Client: The target is an antibiotic biosynthesis monooxygenase from Rhodospirillales. Its sequence is: MSGKIALMVEFGVKTERREDFLALMRSHAKMTLDSEPGCEQFDVLDPTEASDSVFLYELYTDKAAVDAHMNSALLASTRGSYDDMITSKRVVWCKVS

The starting design is an 86-residue minibinder: NKMIHINIKKGKVFIYLDEKGKVVKEKMPFKSLEHVEEVMKKVIEIIKKDPKIKSILVWTKDIKVHDIKPSDIEEFKKLLEKIVKQ

Modelled complex:
């Protein structure tokens, strides 16, 4: 069993802010991958059917890498930018087999 | 690479910086050219205090990201002056 951690994230997104939210999250994903060697994958998932949701799939080398991400100025800045765009947020931590 | 993250929202600037495992947050008014000068003072102070900072990342409300080197601080000022006038 690897020590890798995946985060499964679901946002509920205000309809009128969806395009802005997707653009923000795509930039955030790229910056996370570019600046955090412990982040192995960061996908922004836009459902193919009509939906208020946007999903993220995030993969980290270990818990310390997740903690580094959670405590980053980049994430804090991204949260500050999207706080008026979302209606809900759910995060599930997963061990990877 | 260490960097400063700056979000510009209507009437406000938010500055985020990593300080050894902790996020430092600053909120400043951003409605006039006088406010641009105050933001410039704060950012210059941060850069002088920490020479490891290699980038100033500016997020605008249209979700554009501008990556500016500390050596190009006048480009940062011009960007702020442009945004505050919008």
């Amino acid at each position: 069993m690897s020590g890798k951690i995946a985060l499964m994230v679901e946002f509920g997104v205000k309809t009128e802010r969806r395009e802005d939210f997707l653009a923000l999250m795509r930039s955030h994903a790229k910056m996370t991958l570019d600046s955090e060697p412990g982040c192995e994958q960061f996908d922004v998932l836009d459902p193919t059917e009509a939906s208020d949701s946007v999903f993220l799939y995030e993969l980290y080398t270990d818990k310390a890498a997740v903690d580094a991400h959670m405590n980053s100025a980049l994430l804090a800045s991204t949260r500050g930018s999207y706080d008026d765009m979302i209606t809900s947020k759910r995060v599930v931590w997963c061990k990877v087999s | 690479n260490k960097m400063i993250h700056i979000n510009i929202k209507k009437g406000k600037v938010f500055i985020y910086l990593d300080e050894k495992g902790k996020v430092v947050k600053e909120k400043m008014p951003f409605k006039s050219l006088e406010h641009v000068e105050e933001v410039m003072k704060k950012v210059i102070e941060i850069i002088k205090k920490d020479p490891k900072i290699k980038s100033i990342l500016v997020w605008t409300k249209d979700i554009k990201v501008h990556d500016i080197k500390p050596s190009d601080i006048e480009e940062f000022k011009k960007l702020l002056e442009k945004i505050v006038k919008q």

What does the site on the target look like?

Consultant: It is mostly helical. Hydrophobic L24, M31 and L74 lie among small residues such as A23, S27, A73, A76, S77 and S81, along with acidic D20 and D34. Loops contribute S72 and M85. All structures and binding changes here are computed, not measured.

Client: What is the expected binding outcome of Y16F with D18A, both in the binder's second strand?

Consultant: Probably diminished binding. The edits remove a hydroxyl and a negative charge. Neither the start nor this variant can be placed reliably on the target, so no particular contact can be blamed. The start remains the incumbent, meaning the best design so far.

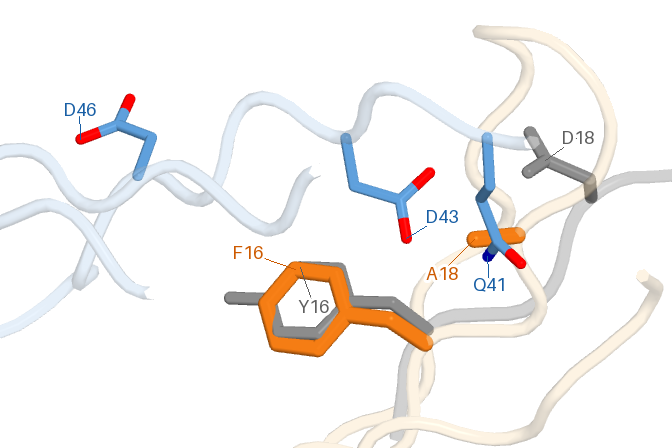
Y16F and D18A near target Q41, D43 and D46, with the old binder overlaid on the new pose, old side chains gray, new ones orange and target residues blue. Throughout, dashed lines are the polar contacts of just the one model drawn; the text follows the consensus of the predictions, so the two can differ.

Client: Describe the binding consequence of L17Y.

Consultant: Decline, as predicted. A branched aliphatic side chain in the second strand becomes a larger aromatic one. The binder's placement stays uncertain, leaving the cause open.

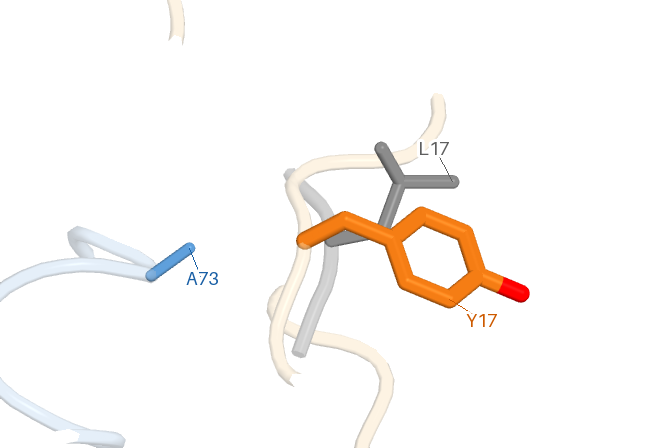
L17Y, shown with target A73.

Client: Which direction does binding move with Y16W?

Consultant: Downward, in the model. Tryptophan keeps the position aromatic while adding bulk, but there is no dependable interface in which to judge its fit.

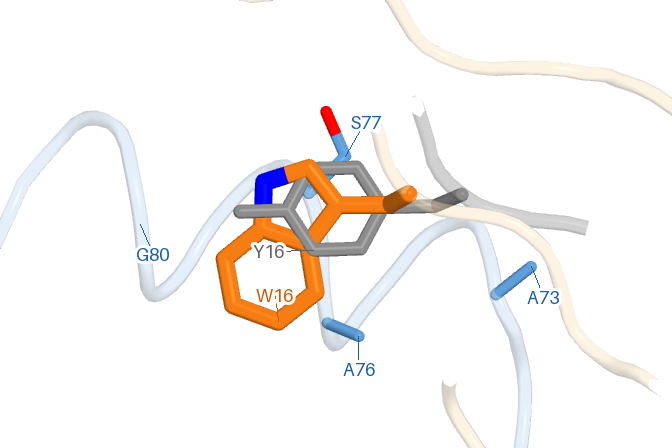
Y16W, shown with target A73, A76, S77 and G80.

Client: Is binding preserved with Y16I and D18N?

Consultant: No, it is predicted to be reduced. Isoleucine generally suits a strand, and asparagine keeps aspartate's shape without its charge, yet the pair leaves the binding geometry unresolved.

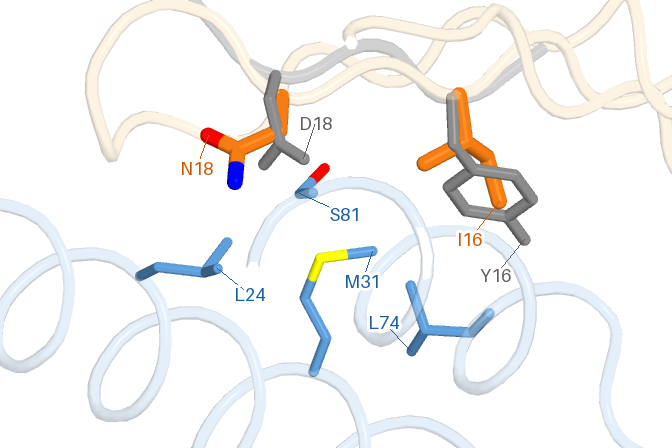
Y16I and D18N near target L24, M31, L74 and S81, with the old binder overlaid on the new pose.

Client: Are H5N and K9Y, in the first strand, tolerated without loss of affinity?

Consultant: No, predicted affinity is lost. One edit trades a ring for a small amide, the other a positive charge for a ring. Their effects cannot be separated, and there are no trustworthy contacts to consult.

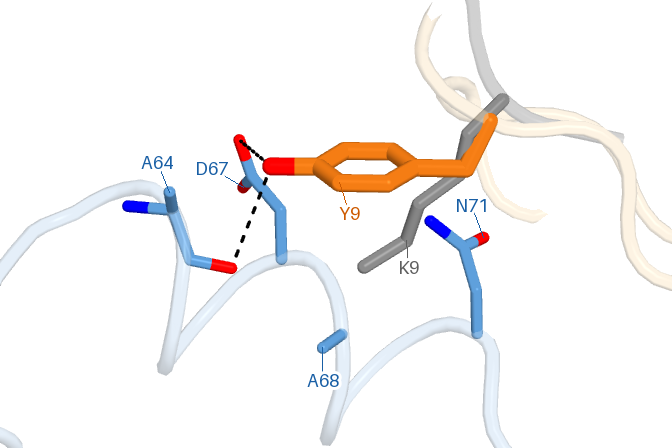
K9Y near target A64, D67, A68 and N71, with the old binder overlaid on the new pose.

Client: Does binding survive Y16W with D18E intact?

Consultant: No, it is expected to weaken. Pairing the tryptophan with a longer acidic side chain still ranks below the start, again without a settled position on the target.

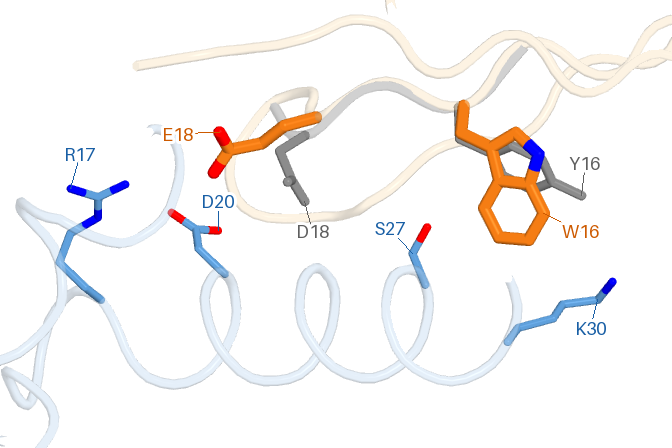
Y16W and D18E near target R17, D20, S27 and K30, with the old binder overlaid on the new pose.

Client: What outcome is expected from Y16T?

Consultant: Probably diminished binding. Threonine retains a hydroxyl but gives up the ring, and the docking is too uncertain to explain the drop. None of these replacements for binder Y16, alone or paired, improves on the start.

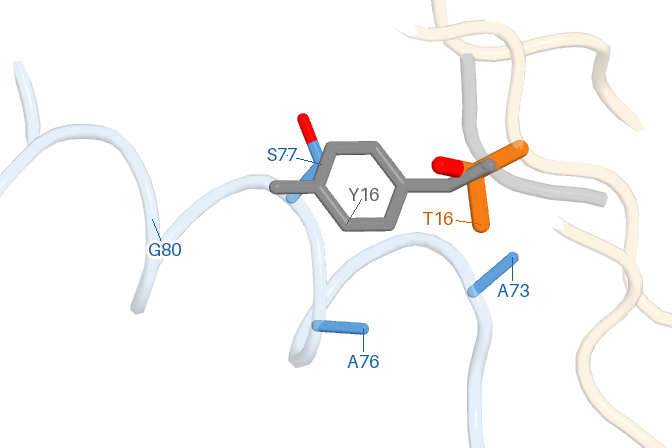
Y16T, shown with target A73, A76, S77 and G80.

Client: What is the predicted consequence of H5K with I63K?

Consultant: Decline. Lysines enter the first and fifth strands. Charged groups are costly to bury against hydrophobic surfaces, but without a reliable complex that is only a possible reason. The start is still the incumbent.

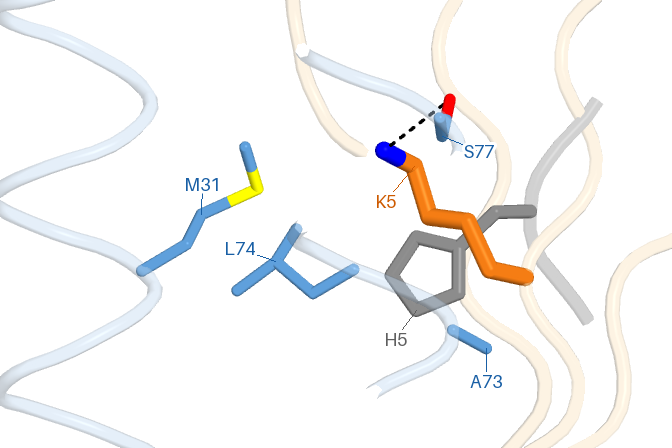
H5K, shown with target M31, A73, L74 and S77.

Client: Which way does binding move with M3N and I63M?

Consultant: Upward, by prediction, and the binder now takes a well-defined position. Its M63, in the fifth strand, rests against target D20, L24 and M85, while its N3, in a loop, makes no lasting contact. Flexible methionine plausibly suits the hydrophobic L24 and M85, though this trial alone cannot divide the credit. Both edits enter the incumbent.

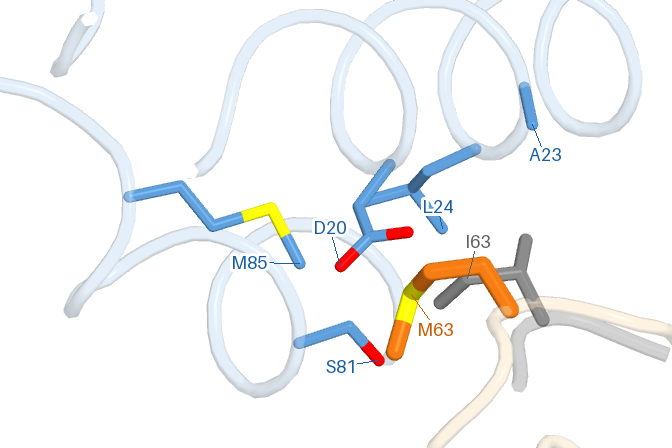
I63M, shown with target D20, A23, L24, S81 and M85.

Client: Is binding preserved when L17Y is made on this incumbent?

Consultant: Preserved and improved, in the model. Tyrosine only grazes target A73, as leucine does. Meanwhile binder D18 loses its packing against target S72 and A73 and its hydrogen bond to the A73 backbone, so the contacts do not explain the gain. The same edit ranks worse on the starting design, a sign that its value depends on the surrounding sequence. L17Y is carried forward.

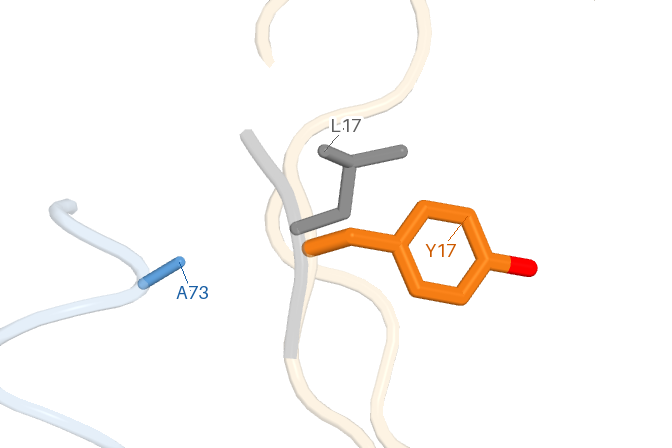
L17Y in this background, shown with target A73.

Client: Is M63I tolerated without loss of affinity?

Consultant: No, computed affinity falls. Isoleucine touches target D20 and A23 but loses L24 and M85, probably because its shorter, branched chain lacks methionine's reach. Since binder N3 stays in place, this reversal isolates position 63 and supports a contribution from the methionine itself. The incumbent keeps M63.

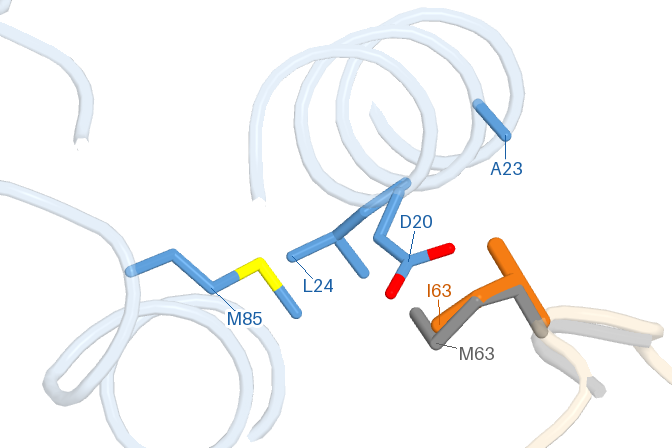
M63I, shown with target D20, A23, L24 and M85.

Client: Does binding survive W59L, in the fourth strand, intact?

Consultant: Yes, and it is predicted to improve. Tryptophan lies against target L24 and S27, whereas leucine keeps only L24. Binder M63 also gains contact with target A23. The smaller hydrophobic side chain may let the neighboring strand settle closer to the target helix. W59L joins the incumbent.

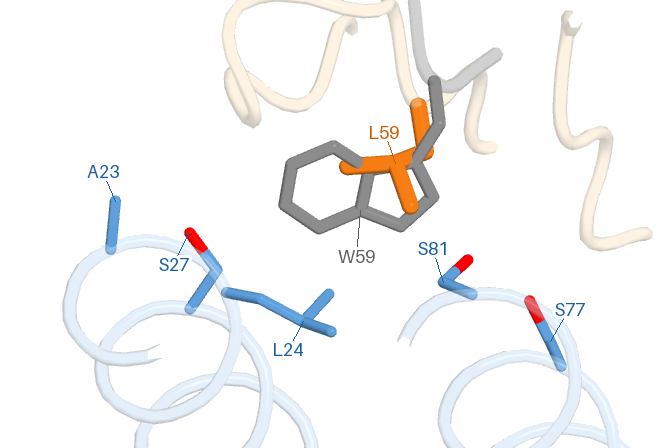
W59L, shown with target A23, L24, S27, S77 and S81.

Client: What is the expected binding outcome of H5Y with K9M?

Consultant: Probably improved binding. Tyrosine keeps histidine's contacts with target A73, L74 and S77 and adds M31, whose sulfur-containing side chain is a good partner for an aromatic ring. There are costs: binder K9's hydrogen bond to the target G80 backbone disappears, M9 finds no consistent partner, and binder N7 loses a hydrogen bond to target S77. The tyrosine looks the likelier source of the gain, but the edits come together, and both are carried forward.

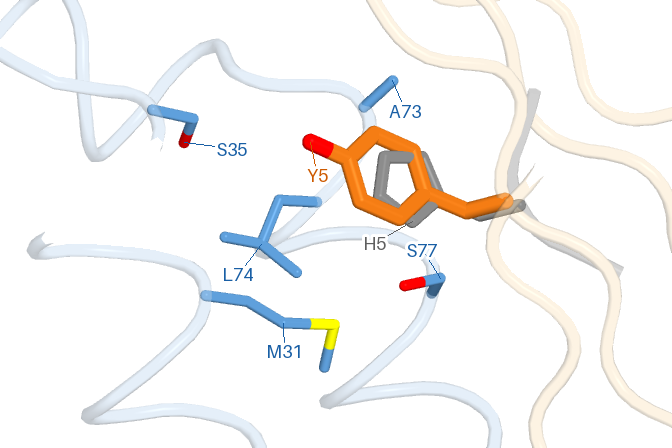
H5Y, shown with target M31, S35, A73, L74 and S77.

Client: Give me a verdict on the binding consequence of Y5E.

Consultant: Decline, and the predicted drop is large. With tyrosine, this position nestles against target M31, A73, L74 and S77. With glutamate, the binder no longer has a dependable placement at all. A likely reason is that a carboxylate would have to shed water against a largely nonpolar patch with no positive partner. The incumbent stands.

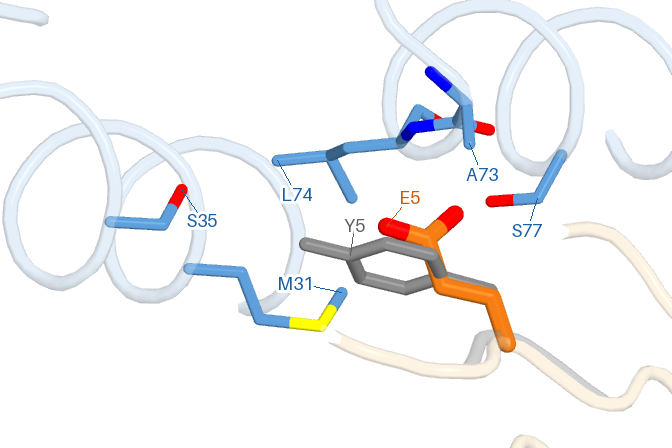
Y5E near target M31, S35, A73, L74 and S77, with the variant overlaid on the earlier design's pose.

Client: Which direction does binding move with Y5V?

Consultant: Downward, by prediction, though less steeply than with glutamate. Valine holds on to target A73, L74 and S77 but misses M31. Binder N7 regains its hydrogen bond to target S77, and binder Y16 picks up target A73, yet these do not make up the difference. Being hydrophobic seems insufficient here without the length to reach M31. The incumbent keeps Y5.

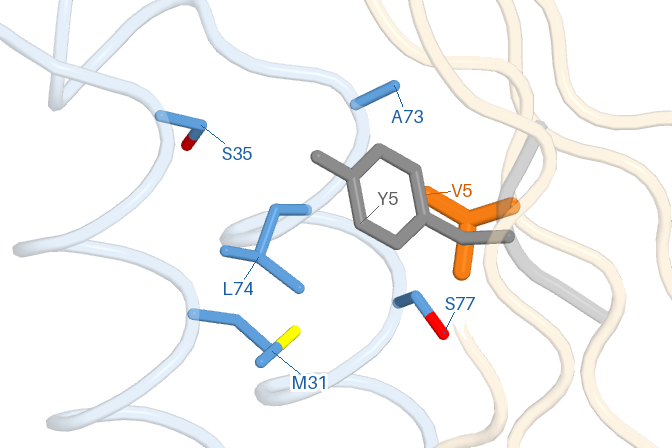
Y5V, shown with target M31, S35, A73, L74 and S77.

Client: Is binding preserved with N7Y and V65T?

Consultant: No, modelled binding is sharply reduced. In the incumbent, N7 in the first strand hydrogen-bonds to target S81 and the S77 backbone, while V65 in the fifth strand leans on target M31. The variant cannot be positioned with any certainty. Tyrosine may be too bulky for asparagine's polar niche, and threonine puts a hydroxyl where valine offers a methyl group. Either or both could be responsible, and neither is kept.

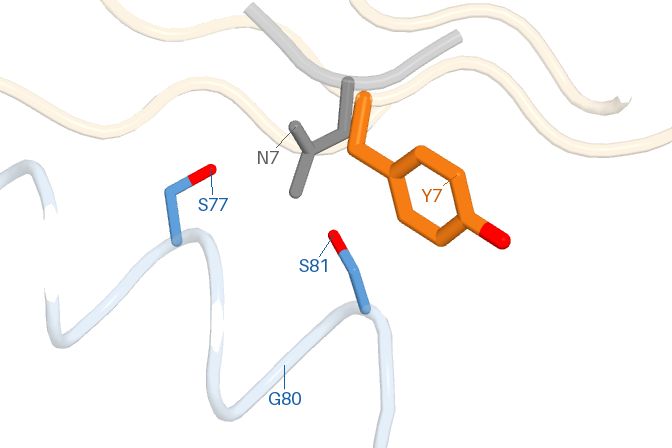
N7Y, shown with target S77, G80 and S81.

Client: Which design ranks best overall?

Consultant: The one carrying M3N, H5Y, K9M, L17Y, W59L and I63M. Its predicted binding is far better than the start's, and its interface is modelled with confidence. Its sequence is: NKNIYINIMKGKVFIYYDEKGKVVKEKMPFKSLEHVEEVMKKVIEIIKKDPKIKSILVLTKDMKVHDIKPSDIEEFKKLLEKIVKQ

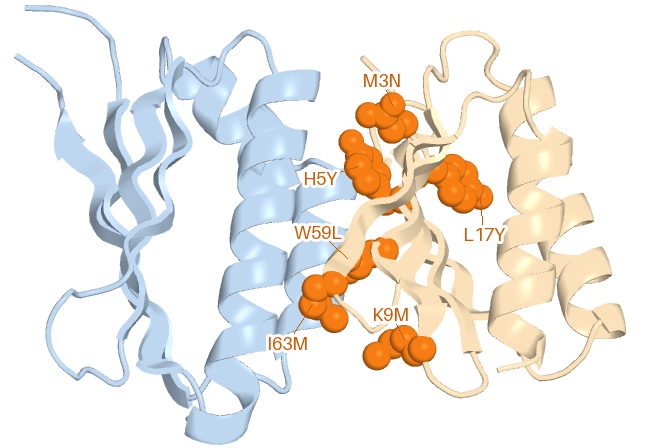
The whole final complex, with the target pale blue, the binder pale orange and side chains that differ from the start as orange spheres.

Client: So what does this target want from a binder?

Consultant: The predictions favor strands that lay uncharged, mostly hydrophobic side chains across the target's helices. The clearest preferences are for reach: tyrosine at binder position 5, spanning target M31, A73, L74 and S77, and methionine at 63, touching target D20, A23, L24 and M85 while its backbone hydrogen-bonds to S27. At position 59, which faces target L24, they prefer compact leucine to tryptophan.

Around these, binder L57 and V65 cover target M31, and binder N7 supplies hydrogen bonds to target S77 and S81. Binder Y16 meets target A76 and S77, binder V23 meets S72 and A73, and binder N1 meets S35. These roles rest mainly on the modelled structure, since no trial isolates them in a well-defined complex.

The predictions argue against a negative charge at position 5, shorter branched side chains at 5 or 63, and a bulky ring at 7 combined with a polar residue at 65. They also favor judging each edit in context, because even a position at the fringe of the interface, such as 17, can change its preference as the rest of the binder changes.